Side-chain replacements in a minibinder for a DUF982 protein

Target, a DUF982 domain-containing protein from Phyllobacteriaceae: MDHFHEPVRIVLGTPARLMELRTAIEAADTLENWWPTLRGKWYFAAREACRAAGEGKASVHIARRMFLYAATESRISLVPD

Starting binder, 85 residues: NIMLEMYRMSLRDVFHSDMSPDEKYSFMSDITDFFAYLAAKAAGAAKGKKKKKKKKKKAKSSKSFLDSLDDSFLKAFLKAVEEQQ

Structure prediction before any mutation:
């Protein structure tokens, strides 16, 4: 399964909503469907990493890390546990 | 070179993290595999080639791999960024 070792918690949208993402597929769906318009190189790398991890073709740990880089790039707030 | 910056940034972050040495080496290997995967995927899109599944370790190939990753990944990435506009 593509579960993250530790969930990713982020704040998205207006009004701000907390999202807790436990799997690479959930992260990919968030990138594709809920992501703000400020997007760049890390956004596309994260989409590929999360999709590949959901297909068992890439490390779920790399997908999580790329997702965090994309969040920083898009100025998305991360919430500790 | 955007793609090399991303690869190097990822490795640097892991190197400076609080992970154990074994975890660092494993994570850096996974980062390298991911960027190799991206390069292969972009090259496959340009040339319907799909054979591969053999992990290999070679010092000379690492330099060639980085050059290949640079070209293919950059093209695919720039195209996706253009689409964003």
């Amino acid at each position: 399964m593509d579960h993250f070792h530790e969930p990713v918690r982020i704040v998205l949208g207006t009004p701000a909503r907390l999202m807790e993402l436990r799997t690479a597929i959930e992260a990919a769906d968030t990138l594709e469907n809920w992501w703000p318009t400020l997007r760049g190189k890390w956004y596309f790398a994260a989409r590929e990493a999360c999709r590949a991890a959901g297909e068992g073709k890439a490390s779920v740990h790399i997908a999580r890390r790329m997702f965090l880089y994309a969040a920083t790039e898009s100025r998305i707030s991360l919430v500790p546990d | 070179n955007i793609m090399l910056e991303m690869y190097r940034m990822s490795l640097r972050d892991v190197f400076h993290s609080d992970m154990s040495p074994d975890e660092k080496y494993s994570f850096m290997s996974d980062i390298t595999d991911f960027f190799a995967y991206l390069a292969a995927k972009a090259a496959g899109a340009a040339k319907g080639k799909k054979k591969k599944k053999k992990k290999k370790k070679k010092a000379k190939s690492s330099k060639s791999f980085l050059d290949s990753l640079d070209d293919s990944f950059l093209k695919a990435f720039l195209k996706a960024v253009e689409e964003q506009q």

The target site was mostly helical, with Lys41, Trp42, Glu48 and Ala49 in one stretch, His61, Ile62, Arg65, Met66 and Tyr69 in another, and Ser59 in a loop between them. The starting binder met it through helices 1, 2 and 4. All structures and binding outcomes here were computed, and none was measured. Each candidate was built from the working design, meaning the best so far, and compared with it. Replacements were always in the binder.

1. Glu5Lys, Phe34Tyr and Leu38His were made together. Glu5 had grazed target Lys41, Phe34 had packed against target Glu48, Ala49, Ile62 and Met66, and Leu38 had rested on target Glu48. The replacements likely made a much looser binder, and the starting design was kept. No reliable pose emerged. Added polarity at the largely nonpolar contact around position 34 may have been costly, although the three effects could not be separated.

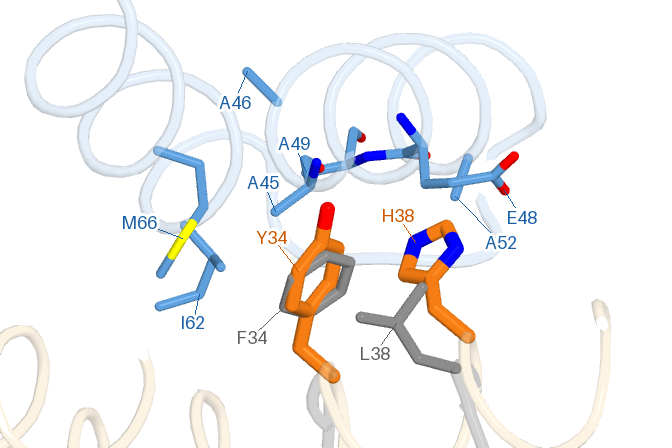
Phe34Tyr and Leu38His laid onto the earlier design's pose near target Glu48, Ala49, Ile62 and Met66, with old side chains gray, new ones orange and target residues blue. The close-ups each come from a single predicted structure, whose polar contacts are dashed; the text goes by what most predictions agree on, which may be fewer bonds.

2. Ile31Leu was paired with Phe77Thr. Ile31 had lain against target Ile62, and Phe77, in helix 4, against target Lys41. The predicted hold on the target tightened, and this became the working design. Leu31 stayed on target Ile62, Thr77 made no lasting contact, and binder Val14 gained packing against target Arg65. Leucine may have suited helix 2 better than β-branched isoleucine, but either replacement could have supplied the gain.

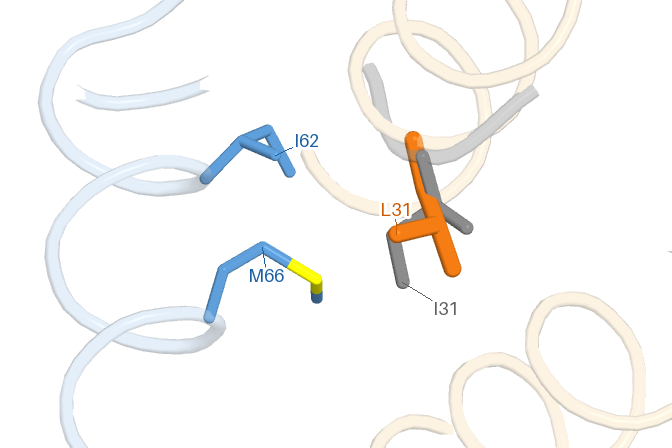
Ile31Leu beside target Ile62 and Met66.

3. This candidate carried Val14Glu, Phe27Met and Leu31Lys. Val14 had touched target Arg65, Phe27 had covered target His61, Ile62 and Arg65, and Leu31 had touched target Ile62. The variant was predicted to associate far less readily than the working design and was dropped. Its placement on the target was uncertain. Two nonpolar contact residues had become charged, and lysine beside target Ile62 plausibly carried a high cost for shedding water.

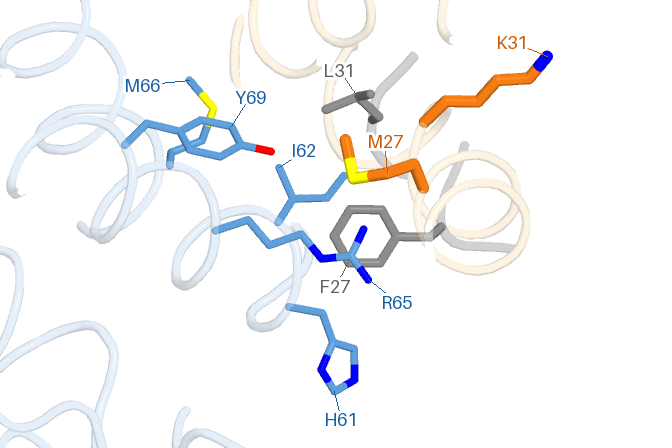
Phe27Met and Leu31Lys with target His61, Ile62, Arg65, Met66 and Tyr69.

4. Ser10Ala altered a helix 1 residue that had only brushed target Trp42, Met66 and Tyr69. Computed binding was judged better, and the replacement was carried forward. Ala10 packed against target Tyr69, and binder Asp13 gained a salt bridge to target Arg65. Removing a hydroxyl from these largely nonpolar surroundings probably helped, as may alanine's preference for helices.

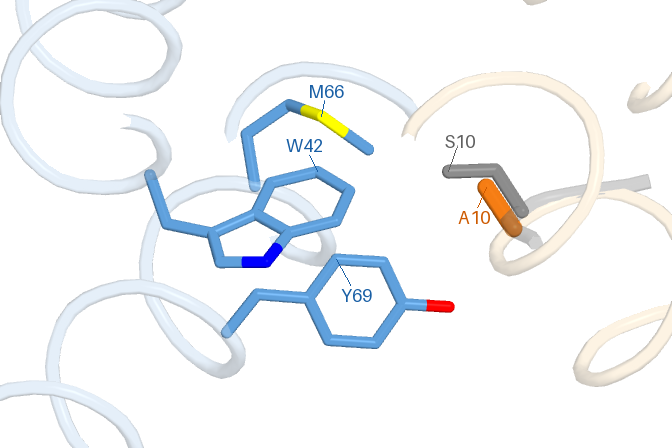
Ser10Ala beside target Trp42, Met66 and Tyr69.

5. Phe27Lys came with Phe35Met. Phe27 had spanned target His61, Ile62 and Arg65, while Phe35 had lightly touched target Trp42 and Met66. The outcome for predicted engagement was a large loss, so neither was kept. Lys27 retained only target His61, and Met35 just reached target Met66. Binder Asp13 lost its salt bridge, and binder Leu31 came away from target Ile62. Repulsion between Lys27 and target Arg65 was a plausible cause, though Met35 may have contributed.

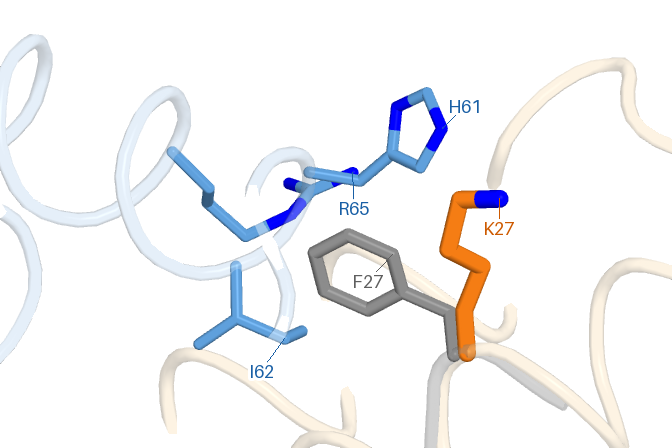
Phe27Lys beside target His61, Ile62 and Arg65.

6. Met6Ala and Leu31His were combined. Met6 had packed against target Lys41 and Trp42, and Leu31 against target Ile62. The pair likely left the binder much looser than the working design and was discarded. The complex could not be modelled with confidence. Alanine presumably lacked methionine's reach, while histidine brought a polar ring to a nonpolar partner.

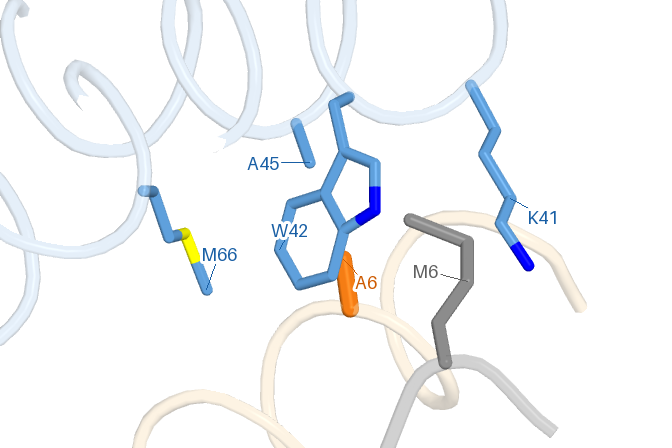
Met6Ala with target Lys41, Trp42, Ala45 and Met66.

7. Ala43Leu enlarged a helix 2 residue that had made no consistent contact with the target. The modelled hold was essentially unchanged, and Ala43 was retained. Leucine made no consistent contact either, so its added nonpolar surface apparently had no partner on the target.

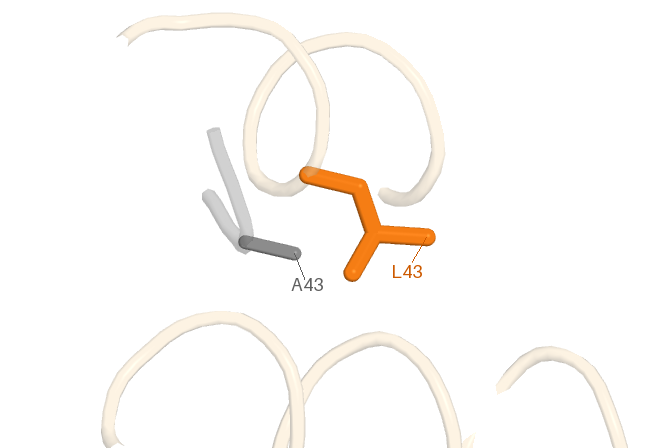
Ala43Leu, with no target residue near enough to draw.

8. Pro21Thr changed another helix 2 residue that had stood clear of the target. The variant was expected to associate about as readily as the working design, which stayed in place. Thr21 also lay outside the interface, and proline's backbone constraint seemed to matter little here.

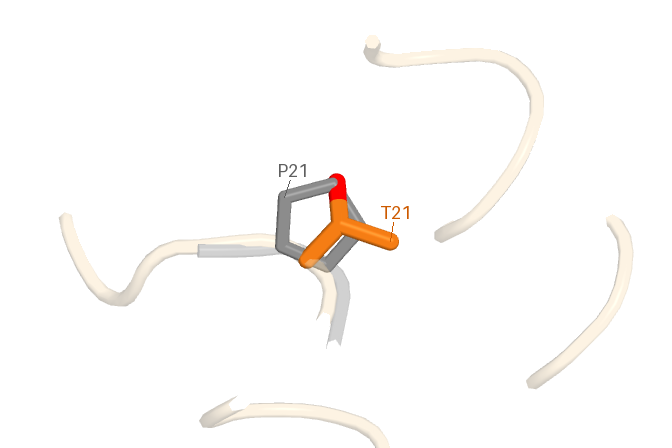
Pro21Thr, with no target residue within drawing range.

9. Asp13Ile replaced a residue that had formed a salt bridge with target Arg65 and had both hydrogen-bonded to and packed against target Tyr69. Predicted binding was judged worse, and Asp13 stayed. Ile13 kept the packing but neither polar interaction, and binder Val14 lost contact with target Arg65. Nonpolar contact alone apparently could not substitute for the carboxylate.

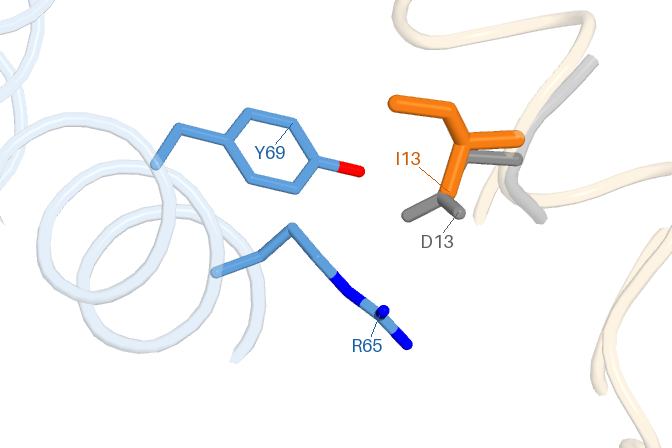
Asp13Ile beside target Arg65 and Tyr69.

10. Phe27Met was made alone, removing the ring that had lain across target His61, Ile62 and Arg65. Computed engagement showed no real change, and the working design was kept. Met27 still touched target His61 and Ile62, though not Arg65. An aromatic ring therefore seemed unnecessary, which pointed to the two charged replacements as the likelier problem in candidate 3.

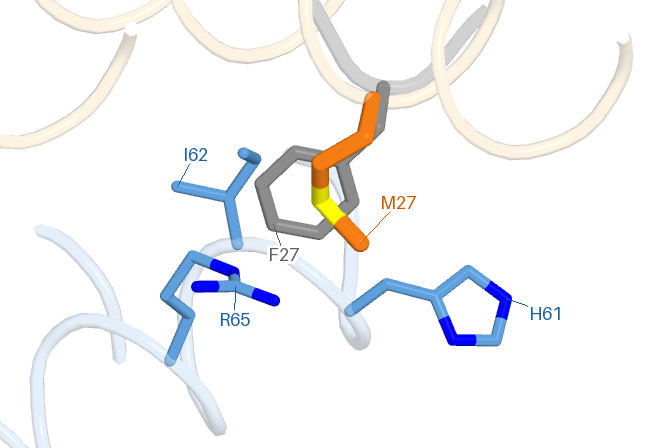
Phe27Met beside target His61, Ile62 and Arg65.

11. Phe27Tyr was combined with Asp30Tyr. Phe27 had contacted target His61, Ile62 and Arg65, and Asp30 had sat against target Ser59 and Ile62. These likely made a looser binder and were not adopted. Tyr30 kept both neighbours, but Tyr27 touched only target His61, and the salt bridge from binder Asp13 to target Arg65 disappeared. Two bulky rings one helical turn apart may have fitted this patch poorly.

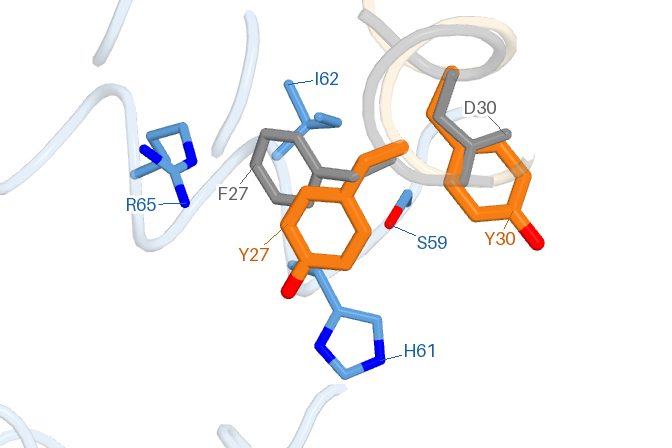
Phe27Tyr and Asp30Tyr with target Ser59, His61, Ile62 and Arg65.

12. Met6Glu, Asp13Trp and Leu31Tyr were introduced together. Met6 had rested on target Lys41 and Trp42, Asp13 had bonded with target Arg65 and Tyr69, and Leu31 had met target Ile62. The predicted hold loosened sharply, and the candidate was set aside. No dependable pose was found. Charge beside target Trp42, loss of the Asp13 carboxylate and crowding at target Ile62 were all possible causes.

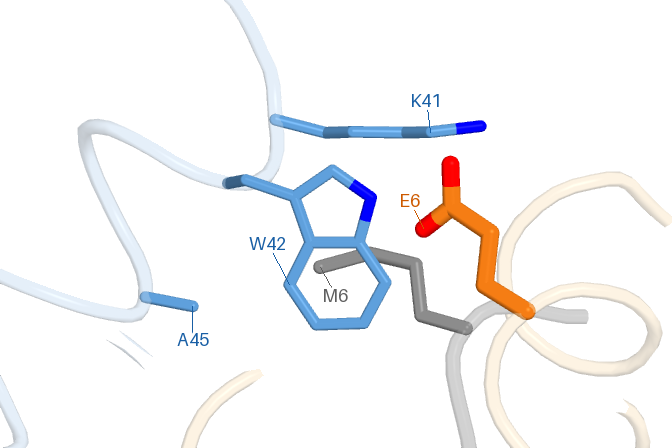
Met6Glu laid onto the earlier design's pose near target Lys41, Trp42 and Ala45.

13. Tyr37Val shortened a helix 2 side chain that had only skimmed target Glu48. The variant was predicted to associate about as readily as the working design, so Tyr37 remained. Val37 had no persistent target contact, suggesting that the ring had contributed little at this edge of the interface.

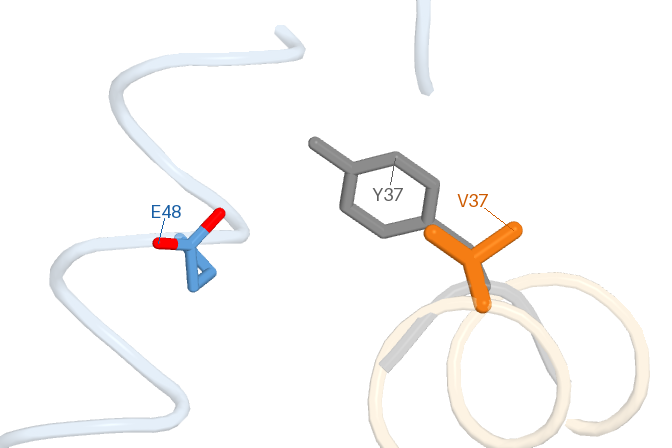
Tyr37Val near target Glu48.

14. This candidate combined Met3Ile, Val14Ile and Phe27Glu. Met3 had made no regular target contact, Val14 had leaned on target Arg65, and Phe27 had packed against target His61, Ile62 and Arg65. Modelled binding was judged better, and all three entered the working design. Ile3 remained off the interface, and Ile14 kept the contact with target Arg65. Glu27 packed against target Ile62 and formed a salt bridge to target Arg65, while binder Asp13 lost its own. A favorable charge at position 27 would also fit the result with lysine in candidate 5, but no candidate isolated its effect.

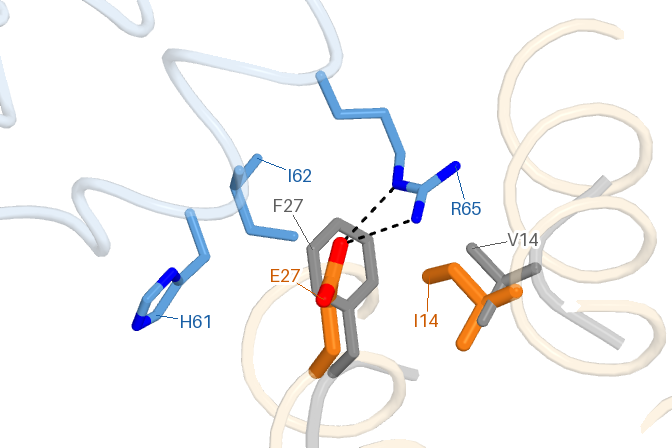
Phe27Glu and Val14Ile with target His61, Ile62 and Arg65.

15. Glu27Tyr was paired with Asp30Met. Glu27 had touched target Ile62 and paired with target Arg65, while Asp30 had hydrogen-bonded to target Ser59 and packed against it and target Ile62. The outcome for predicted engagement was a loss, and both acids were retained. Tyr27 again reached only target His61. Met30 touched target Ser59, His61 and Ile62, and binder Phe35 gained packing against target Trp42. The added packing apparently did not repay the lost salt bridge and hydrogen bond.

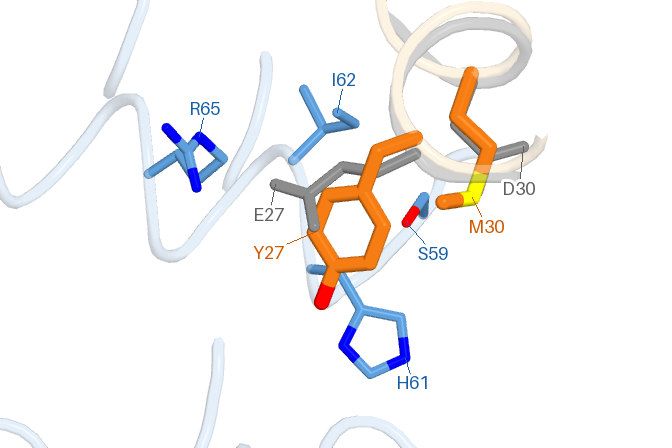
Asp30Met and Glu27Tyr with target Ser59, His61, Ile62 and Arg65.

16. Ile2Val trimmed a helix 1 residue that had packed against target Lys41. It likely made the binder neither tighter nor looser, and Ile2 was kept. Val2 preserved the contact, so the extra carbon of isoleucine seemed dispensable.

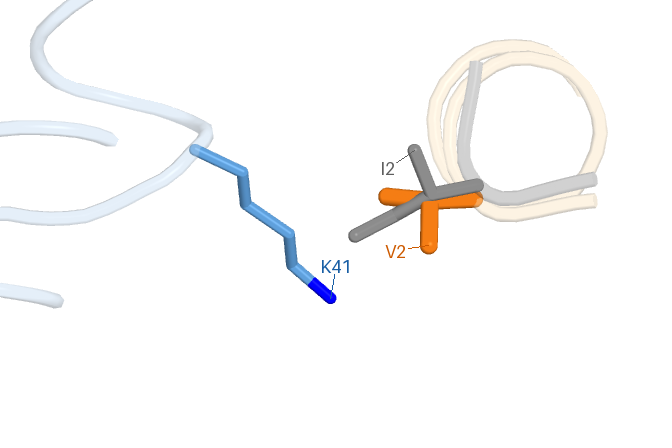
Ile2Val beside target Lys41.

17. Ala10Phe, Leu31Val and Phe34His were made together. Ala10 had touched target Tyr69, Leu31 target Ile62, and Phe34 target Glu48, Ala49, Ile62 and Met66. The computed hold loosened greatly, and none was carried forward. Phe10 contacted target Trp42, Ile62, Arg65, Met66 and Tyr69, and Val31 stayed on target Ile62, while His34 lost only target Glu48. Elsewhere, binder Ile14 lost its packing and Glu27 its salt bridge with target Arg65, and binder Asp30 lost its hydrogen bond to target Ser59. The large ring at position 10 may have wedged the partners apart, though the other replacements could also have hurt.

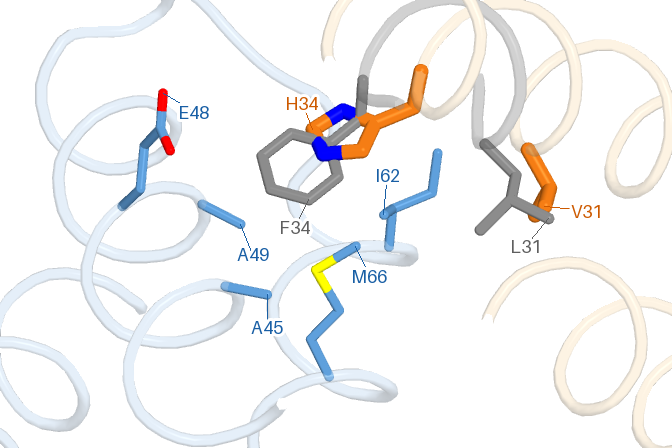
Phe34His and Leu31Val with target Ala45, Glu48, Ala49, Ile62 and Met66.

Candidate 14 was the best design overall. It carried Met3Ile, Ser10Ala, Val14Ile, Phe27Glu, Ile31Leu and Phe77Thr, had a confidently modelled interface, and was predicted to bind far better than the starting design.

Final binder: NIILEMYRMALRDIFHSDMSPDEKYSEMSDLTDFFAYLAAKAAGAAKGKKKKKKKKKKAKSSKSFLDSLDDSFLKATLKAVEEQQ

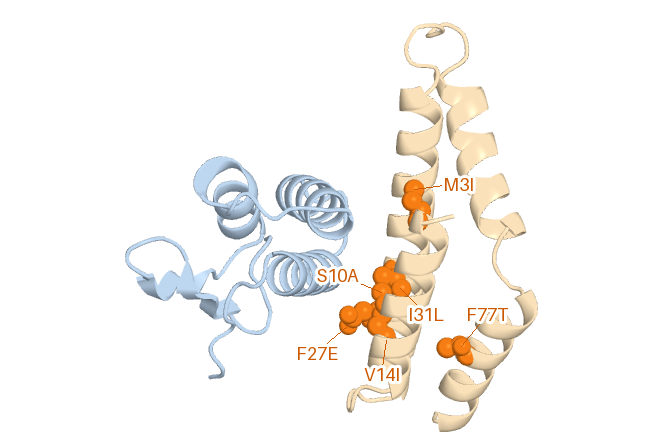
The whole final complex, with the target pale blue, the binder pale orange and side chains that differ from the start as orange spheres.

The predictions favored a nonpolar core on binder helices 1 and 2, with Met6 and Met9 on target Trp42, a small Ala10 against target Tyr69, Leu31 and Phe34 on target Ile62, and Phe34 and Phe35 on target Met66. Isoleucine or valine at binder position 2 suited target Lys41, and Ile14 packed against target Arg65. Around this core they favored polar partners, with binder Asp13 for target Tyr69, Glu27 for target Arg65 and Asp30 for target Ser59. Binder Lys41 also paired with target Glu48, although it lay near the like charge of target Arg51. Binder positions 21, 37 and 43 tolerated the replacements tried.

The predictions argued against removing the Asp13 carboxylate. With less certainty, since the replacements came in groups, they also disfavored a short or charged residue at binder position 6, bulk at 10, lysine or tyrosine at 27, loss of the acid at 30, and polar or charged side chains at 31 and 34.